The target is a polymerase nucleotidyl transferase domain-containing protein from Bacteria candidate phyla, possibly just one domain of it.

Target sequence: MVRNCTEDREMDNTKNIDKSVLAKAKKYRKLLEENGVKISAFYLFGSQAQGTAKPGSDIDIGVVSSDFTKDRITEAVKLDLLGDKIDSAIEPHPFSPEEFKDKYYLLAQEVSKTGIKV

Starting nanobody, numbered sequentially along the chain: QVQLQESGGGLVQAGSSLRLACAATGSIDFLFRRGWYRQAPGKQRGMVAIIYIGGLLYYADSVKGRFTISRDNAKNTVYLQMNSLKPEDTATYYCHARLMYFYDYDYSRGQYWGQGTQVTVSS

Computed backbone of the complex, before any changes:
Amino acid sequence: MVRNCTEDREMDNTKNIDKSVLAKAKKYRKLLEENGVKISAFYLFGSQAQGTAKPGSDIDIGVVSSDFTKDRITEAVKLDLLGDKIDSAIEPHPFSPEEFKDKYYLLAQEVSKTGIKV
Amino acid sequence: QVQLQESGGGLVQAGSSLRLACAATGSIDFLFRRGWYRQAPGKQRGMVAIIYIGGLLYYADSVKGRFTISRDNAKNTVYLQMNSLKPEDTATYYCHARLMYFYDYDYSRGQYWGQGTQVTVSS
């Protein structure tokens, strides 16, 4: 029996994300918004997004917000502590919108090109 | 790369004290936060105590008033002083460190874990 849909295989990899991880990412986004973070983009990336995660793998989250331009340390602490309320594996990666578009910022390029919007 | 070396675990009686230490070496100039997590068998790894680069401290509710996190910047070491230990504190304790990712042009991750040290509290 032969499958003929190569485009569906790309979407199947996206759909093979652990549903509990995706639920935690969505809950985390909601918690950040409830705590005043202005999110312009929100991504799941890394091993969870690639389907290569093992038990104990981090849940890598890219958060793009205009809030990350001035008092960045305070906002990064806020992201961290809110993440720990959901799952200690959550590792938030903050970006300003300008940083996220910077073609020389390799992590930002990875997140924008390979991450999964949540 | 950051290397974390834990010490100070062991077997103690309830009510006793222990001090865990975690020395950091390597690319440590931008450590954003450091701390301790623990995992008992069958449970999810949970935060115990965190110290941030600006000195802000956080503790899990179950350890507040009994555990104290501190740091010695000269030795690049964080400590967890654990007083009034209870059997429910029995777990593998993991040292944790995280780098700042500001303007990071490298693909590598900035979160690091130690190998774990066992703390066993007998009644």

All structures and effects on binding described here come from computer prediction, and none has been measured.

Problem: The binder's Tyr107, in the CDR3 loop, rests against the target's Glu110 and hydrogen bonds to it. What does removing its hydroxyl with Y107F do?

Solution: Predicted binding is unchanged. The phenylalanine lies against the target's Leu107 instead, so a hydrophobic contact may make up for the lost bond. The starting design remains the best so far.

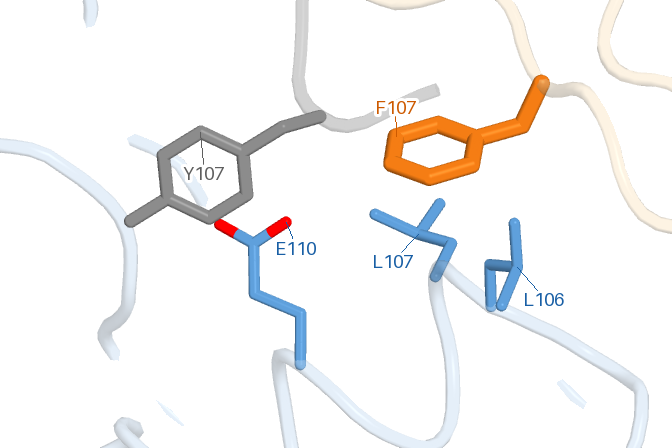
Y107F near the target's Leu106, Leu107 and Glu110, with the old side chain in gray, the new one in orange and target residues in blue. These views use one predicted model apiece and draw its polar contacts as dashes; the text counts only contacts that most of the models share.

Problem: In CDR2, the binder's Tyr58 leans on Leu81, part of a target helix. How does Y58F fare?

Solution: This mutant is predicted to bind about as well as the start, and is set aside. Phe58 keeps the contact with Leu81, which suggests that the hydroxyl contributes little.

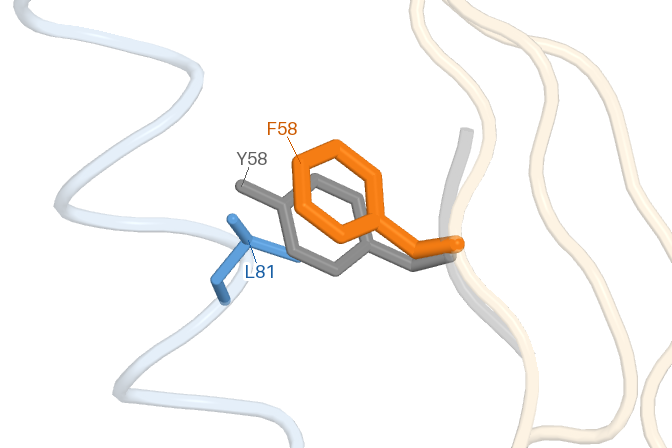
Y58F beside the target's Leu81.

Problem: The binder's Tyr103, in CDR3, has no consistent contact with the target. What happens with the smaller, polar side chain of Y103Q?

Solution: There is no real difference in predicted binding. Gln103 reaches Tyr105 in a target loop, but that contact appears to be worth little, and the change is dropped.

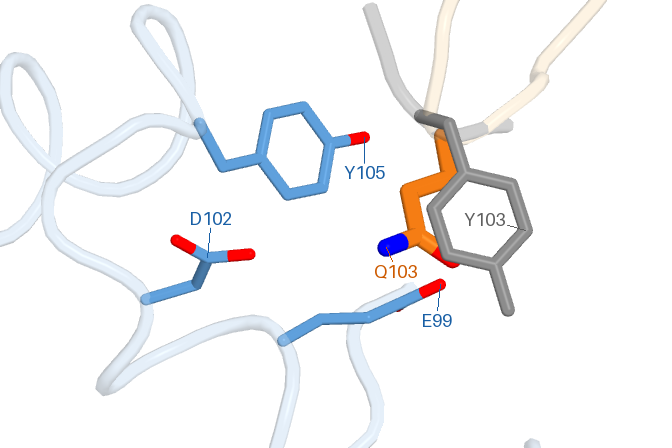
Y103Q with the target's Glu99, Asp102 and Tyr105.

Problem: The binder has its own Tyr105, in CDR3, which only grazes the target's Leu106. Does Y105F matter?

Solution: Predicted binding holds level, so the tyrosine stays. Phe105 finds no lasting partner. Elsewhere the binder's framework gains contacts with the target's Asp84, Asp87 and Ser88, while its Gln111 loses a hydrogen bond to the target's Asp58, with no net effect.

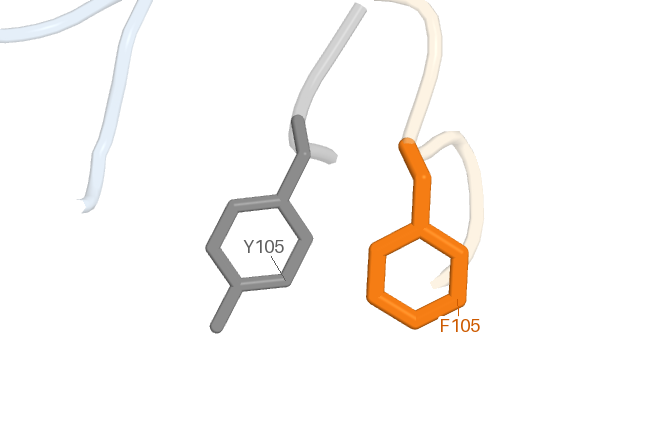
Y105F, with the old binder laid onto the new pose and no target residue close enough to draw.

Problem: The binder's Tyr52, in CDR2, sits against the target's Val77 and hydrogen bonds to Asp80 on the same helix. What comes of Y52P?

Solution: The change is predicted to diminish binding and is rejected. The mutant has no reliable placement on the target, so its contacts cannot be read. Proline offers neither the aromatic ring nor the hydroxyl, and it may also distort the backbone.

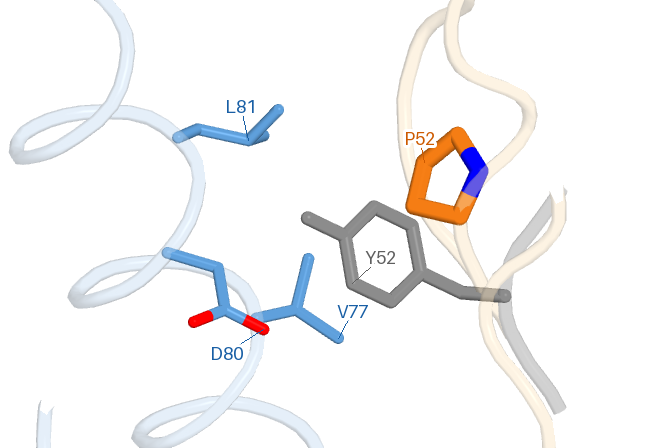
Y52P with the target's Val77, Asp80 and Leu81.

Problem: Back at the binder's Tyr103, which has no regular partner on the target, what does the larger ring of Y103W do?

Solution: It leaves predicted binding where it was and is not kept. Trp103 touches the target's Tyr105, as glutamine did. With such different side chains faring alike, this position probably carries little of the interface.

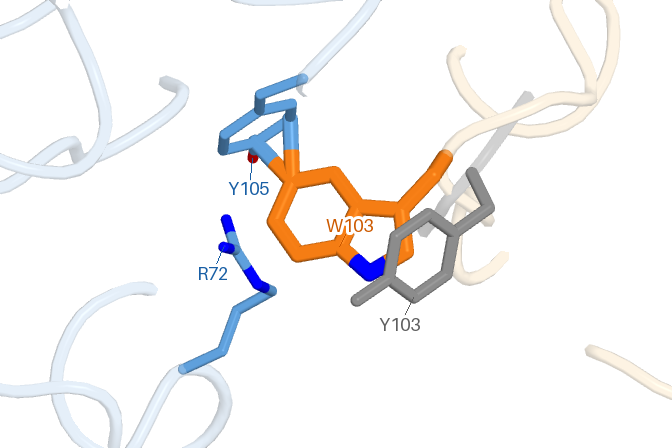
Y103W near the target's Arg72 and Tyr105.

Problem: Y52L puts a branched, hydrophobic side chain where the binder's Tyr52 meets the target's Val77 and Asp80. How does this mutant compare?

Solution: Predicted binding is reduced, and the pose becomes uncertain. Leucine is easier on a backbone than proline, so the likelier common cause is the loss of tyrosine's reach, ring or bond to Asp80. Tyr52 stays.

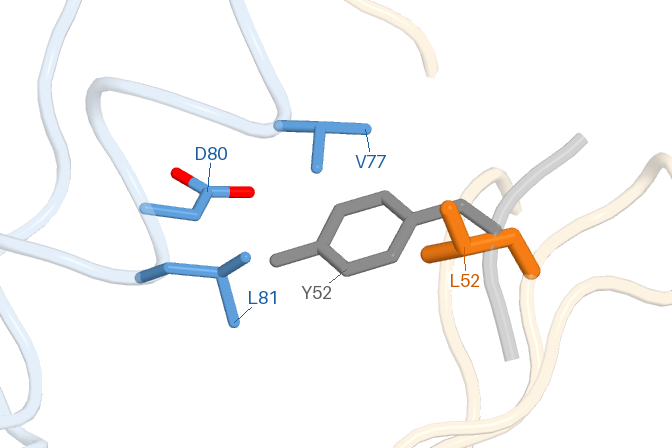
Y52L with the target's Val77, Asp80 and Leu81.

Problem: Y58L takes the ring away from the binder's Tyr58, the neighbor of the target's Leu81. What is the effect?

Solution: Predicted binding is essentially the same, and the start is retained. Leu58 touches the target's Leu81 and Asp84, while the binder's Tyr37 loses its hydrogen bond to Asp84. A nonpolar surface against Leu81 seems sufficient, aromatic or not.

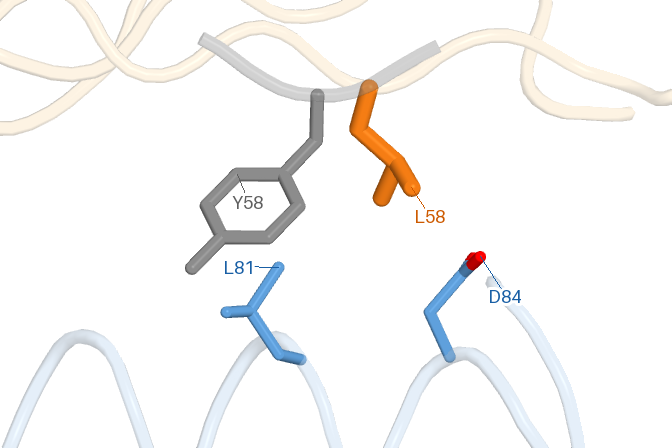
Y58L beside the target's Leu81 and Asp84.

Problem: The binder's Phe102, in CDR3, lies against Arg72 in a target helix. What follows from F102L?

Solution: The mutant is on a par with the start in predicted binding and goes no further. Leu102 leaves Arg72 and just brushes the target's Tyr105. Farther along the loop, the binder's Arg109 meets the target's His93 and Leu107, which may offset the loss.

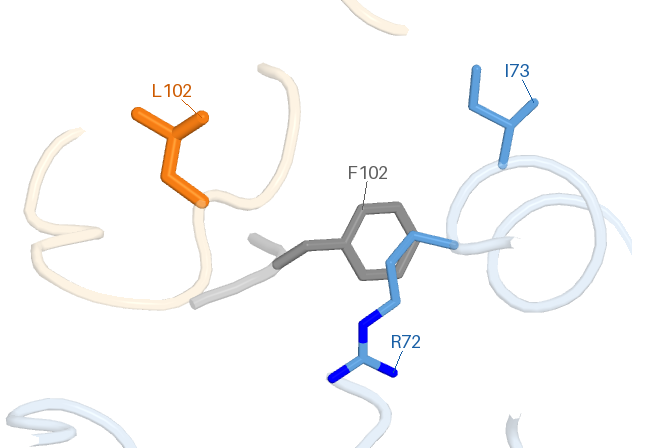
F102L with the target's Arg72 and Ile73.

Problem: The binder's Arg98, at the base of CDR3, forms a salt bridge with the target's Asp80 and touches Glu91. What does the short, uncharged side chain of R98V do?

Solution: It is predicted to diminish binding, and no dependable pose emerges. Valine cannot form the salt bridge, and this acidic patch probably needs a long, positively charged partner. The change is discarded.

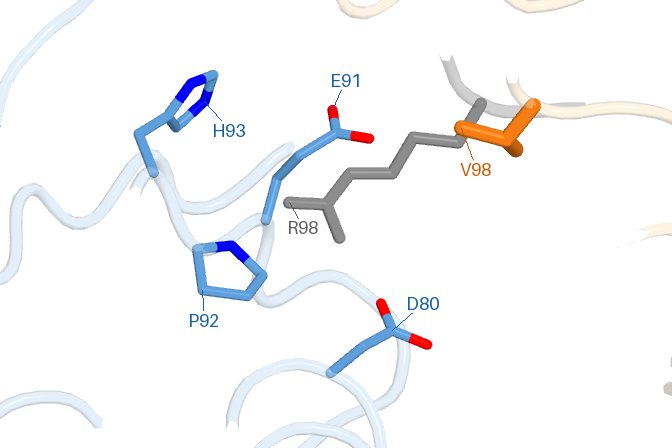
R98V with the target's Asp80, Glu91, Pro92 and His93.

Problem: F102Y adds a hydroxyl to the binder ring that rests on the target's Arg72. Does that make a difference?

Solution: Predicted binding does not move, so Phe102 remains. The tyrosine keeps the Arg72 contact without forming a hydrogen bond of its own. Like the leucine mutant, it points to a tolerant position.

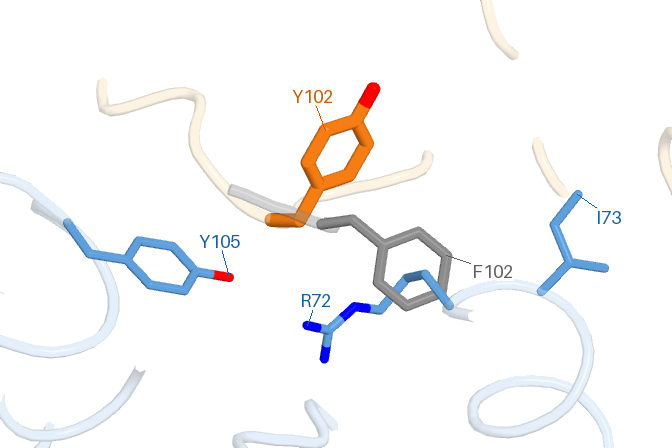
F102Y near the target's Arg72, Ile73 and Tyr105.

Problem: Y52I replaces the binder's Tyr52, with its contact to the target's Val77 and bond to Asp80, by isoleucine. How does that fare?

Solution: Predicted binding is reduced, again without a trustworthy pose, and the change is rejected. Proline, leucine and isoleucine all fall short, so hydrophobicity alone seems inadequate. Since each removes both ring and hydroxyl, they cannot tell us which matters more.

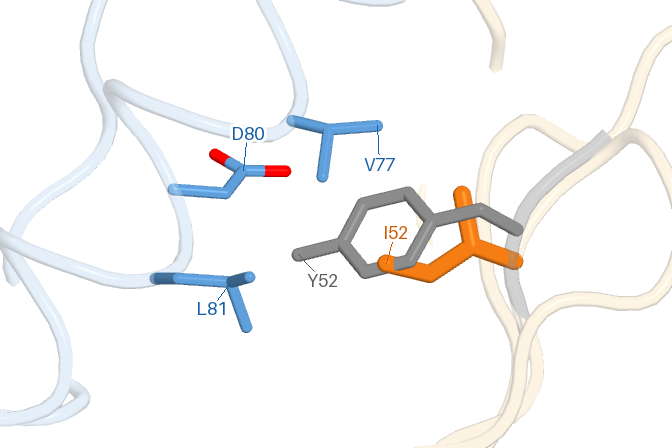
Y52I with the target's Val77, Asp80 and Leu81.

Problem: What happens when Y105I removes the ring of the binder's Tyr105, which only skims the target's Leu106?

Solution: Predicted binding is unchanged. Ile105, like phenylalanine before it, makes no persistent contact, so this position seems peripheral in the current pose. The start is still the best design so far.

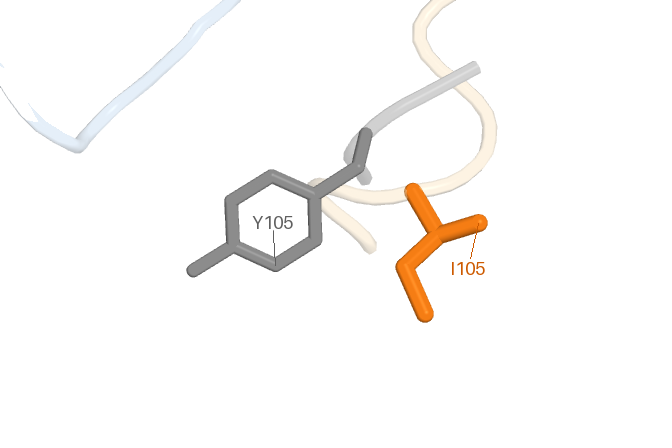
Y105I, with the old binder laid onto the new pose and no target residue near enough to show.

Problem: The binder's Arg109, in CDR3, has no stable contact with the target. What does trading its charge for a ring with R109Y do?

Solution: The change is predicted to boost binding, and this mutant becomes the best design so far. Tyr109 settles against the target's Phe45, His93 and Leu107 and hydrogen bonds to Glu110. The binder's Gly110 and Gln111 also gain backbone hydrogen bonds with the target's Glu91. A rigid ring probably suits this aromatic and hydrophobic patch better than a flexible, charged chain, and may steady the loop beside it.

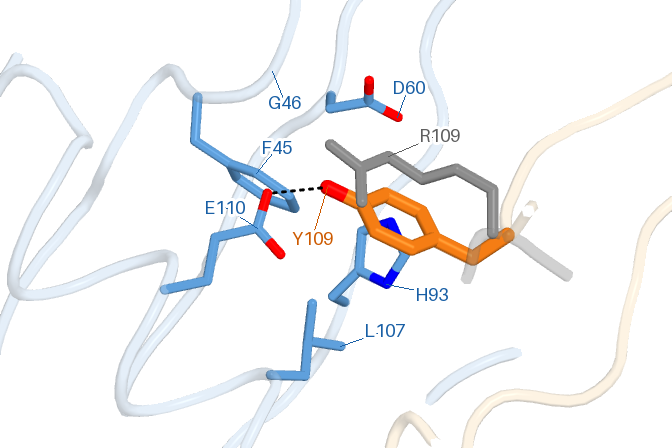
R109Y among the target's Phe45, Gly46, Asp60, His93, Leu107 and Glu110.

Problem: With Tyr109 in place, the binder's Asp104 in CDR3 makes only glancing contact with the target's Tyr105. What does the hydrophobic swap D104I bring?

Solution: Predicted binding matches that of the best design so far. Ile104 rests on Tyr104 in the same target loop, apparently to little benefit, so the aspartate stays.

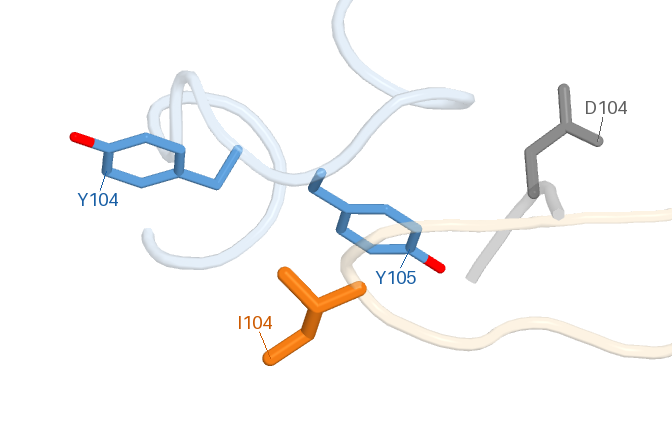
D104I near the target's Tyr104 and Tyr105.

Problem: In the design carrying R109Y, the binder's Tyr107 no longer has a steady partner on the target. What does Y107F do in this setting?

Solution: Predicted binding is improved, and the change is carried forward. The pose shifts, and Phe107 lies against the target's Arg72 and His93. The binder's Phe32 and Tyr52 gain contact with the target's Asp80, while its Gln44 and Arg45 lose hydrogen bonds to the target's Ile86 and Ser88.

The same change was neutral in the starting design, where the hydroxyl bonded to the target's Glu110. With Tyr109 taking that partner, shedding the hydroxyl may cost little and let the ring settle elsewhere. A neutral change can be worth retesting once its neighbors have changed.

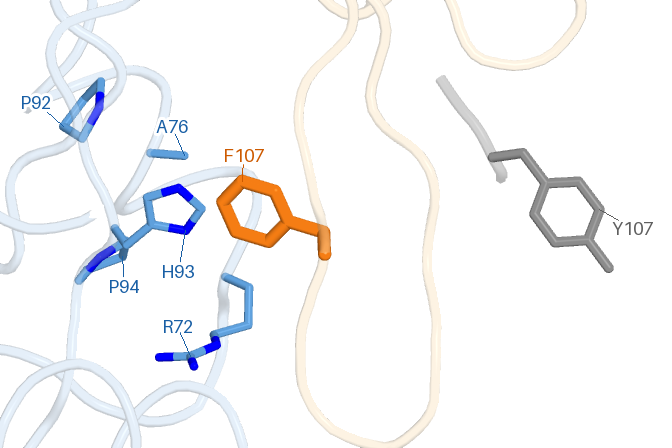
Y107F with the target's Arg72, Ala76, Pro92, His93 and Pro94.

Problem: In the design with R109Y and Y107F, the binder's Arg98 forms a salt bridge with the target's Asp80 and hydrogen bonds to the backbone of Ser88 and Ile90. How does R98K compare?

Solution: Lysine is predicted to boost binding and is kept. It preserves the salt bridge and those backbone bonds and also nestles against Asp80, though the binder's Gln111 loses its bond to the target's Asp58. Its compact charged tip may fit this spot better, but the contacts differ too little to settle the reason. Together with the valine mutant, this suggests that positive charge is what the position needs.

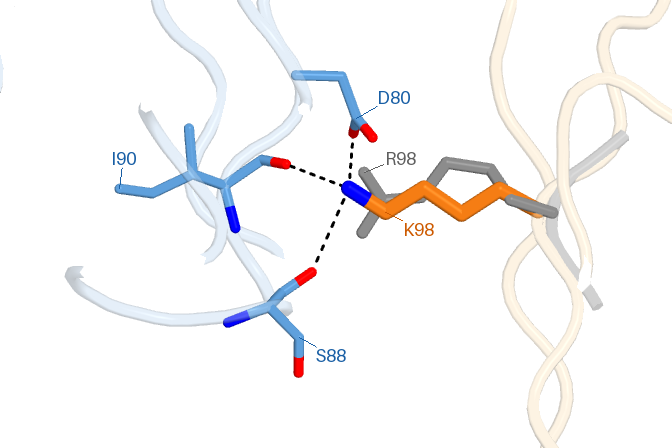
R98K with the target's Asp80, Ser88 and Ile90.

The best design overall combines R109Y, Y107F and R98K. Its predicted binding is far better than that of the start, although the modelled interface is only moderately confident.

Final sequence: QVQLQESGGGLVQAGSSLRLACAATGSIDFLFRRGWYRQAPGKQRGMVAIIYIGGLLYYADSVKGRFTISRDNAKNTVYLQMNSLKPEDTATYYCHAKLMYFYDYDFSYGQYWGQGTQVTVSS

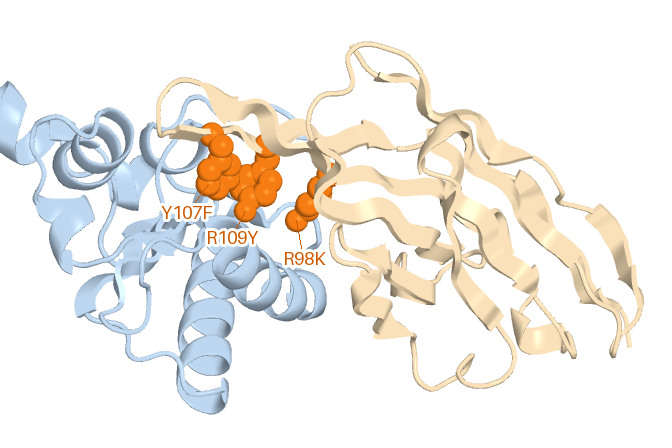
The whole final complex, with the target in pale blue, the binder in pale orange and the changed side chains as orange spheres.

The predictions favor a binder built around the target's Asp80. Binder position 98 does best with a positive charge there, lysine being preferred in the final setting, and position 52 with a tyrosine that hydrogen bonds to Asp80 and covers Val77 and Leu81. The binder's Arg33, Phe32 and Tyr37 also engage this helix, though they were never varied.

The other favored feature is a pair of CDR3 rings around the target's His93: tyrosine at binder position 109 and, once that is present, phenylalanine at 107. In the final pose Tyr109 lies along the target strand from Glu91 to His93 and hydrogen bonds to the backbone of Pro92, while Phe107 also meets Arg72.

Binder positions 58 and 102 to 105 tolerated the changes tried but gained nothing from them. What the predictions advise against is replacing Tyr52 with an aliphatic residue or proline, or putting a short, uncharged side chain at position 98.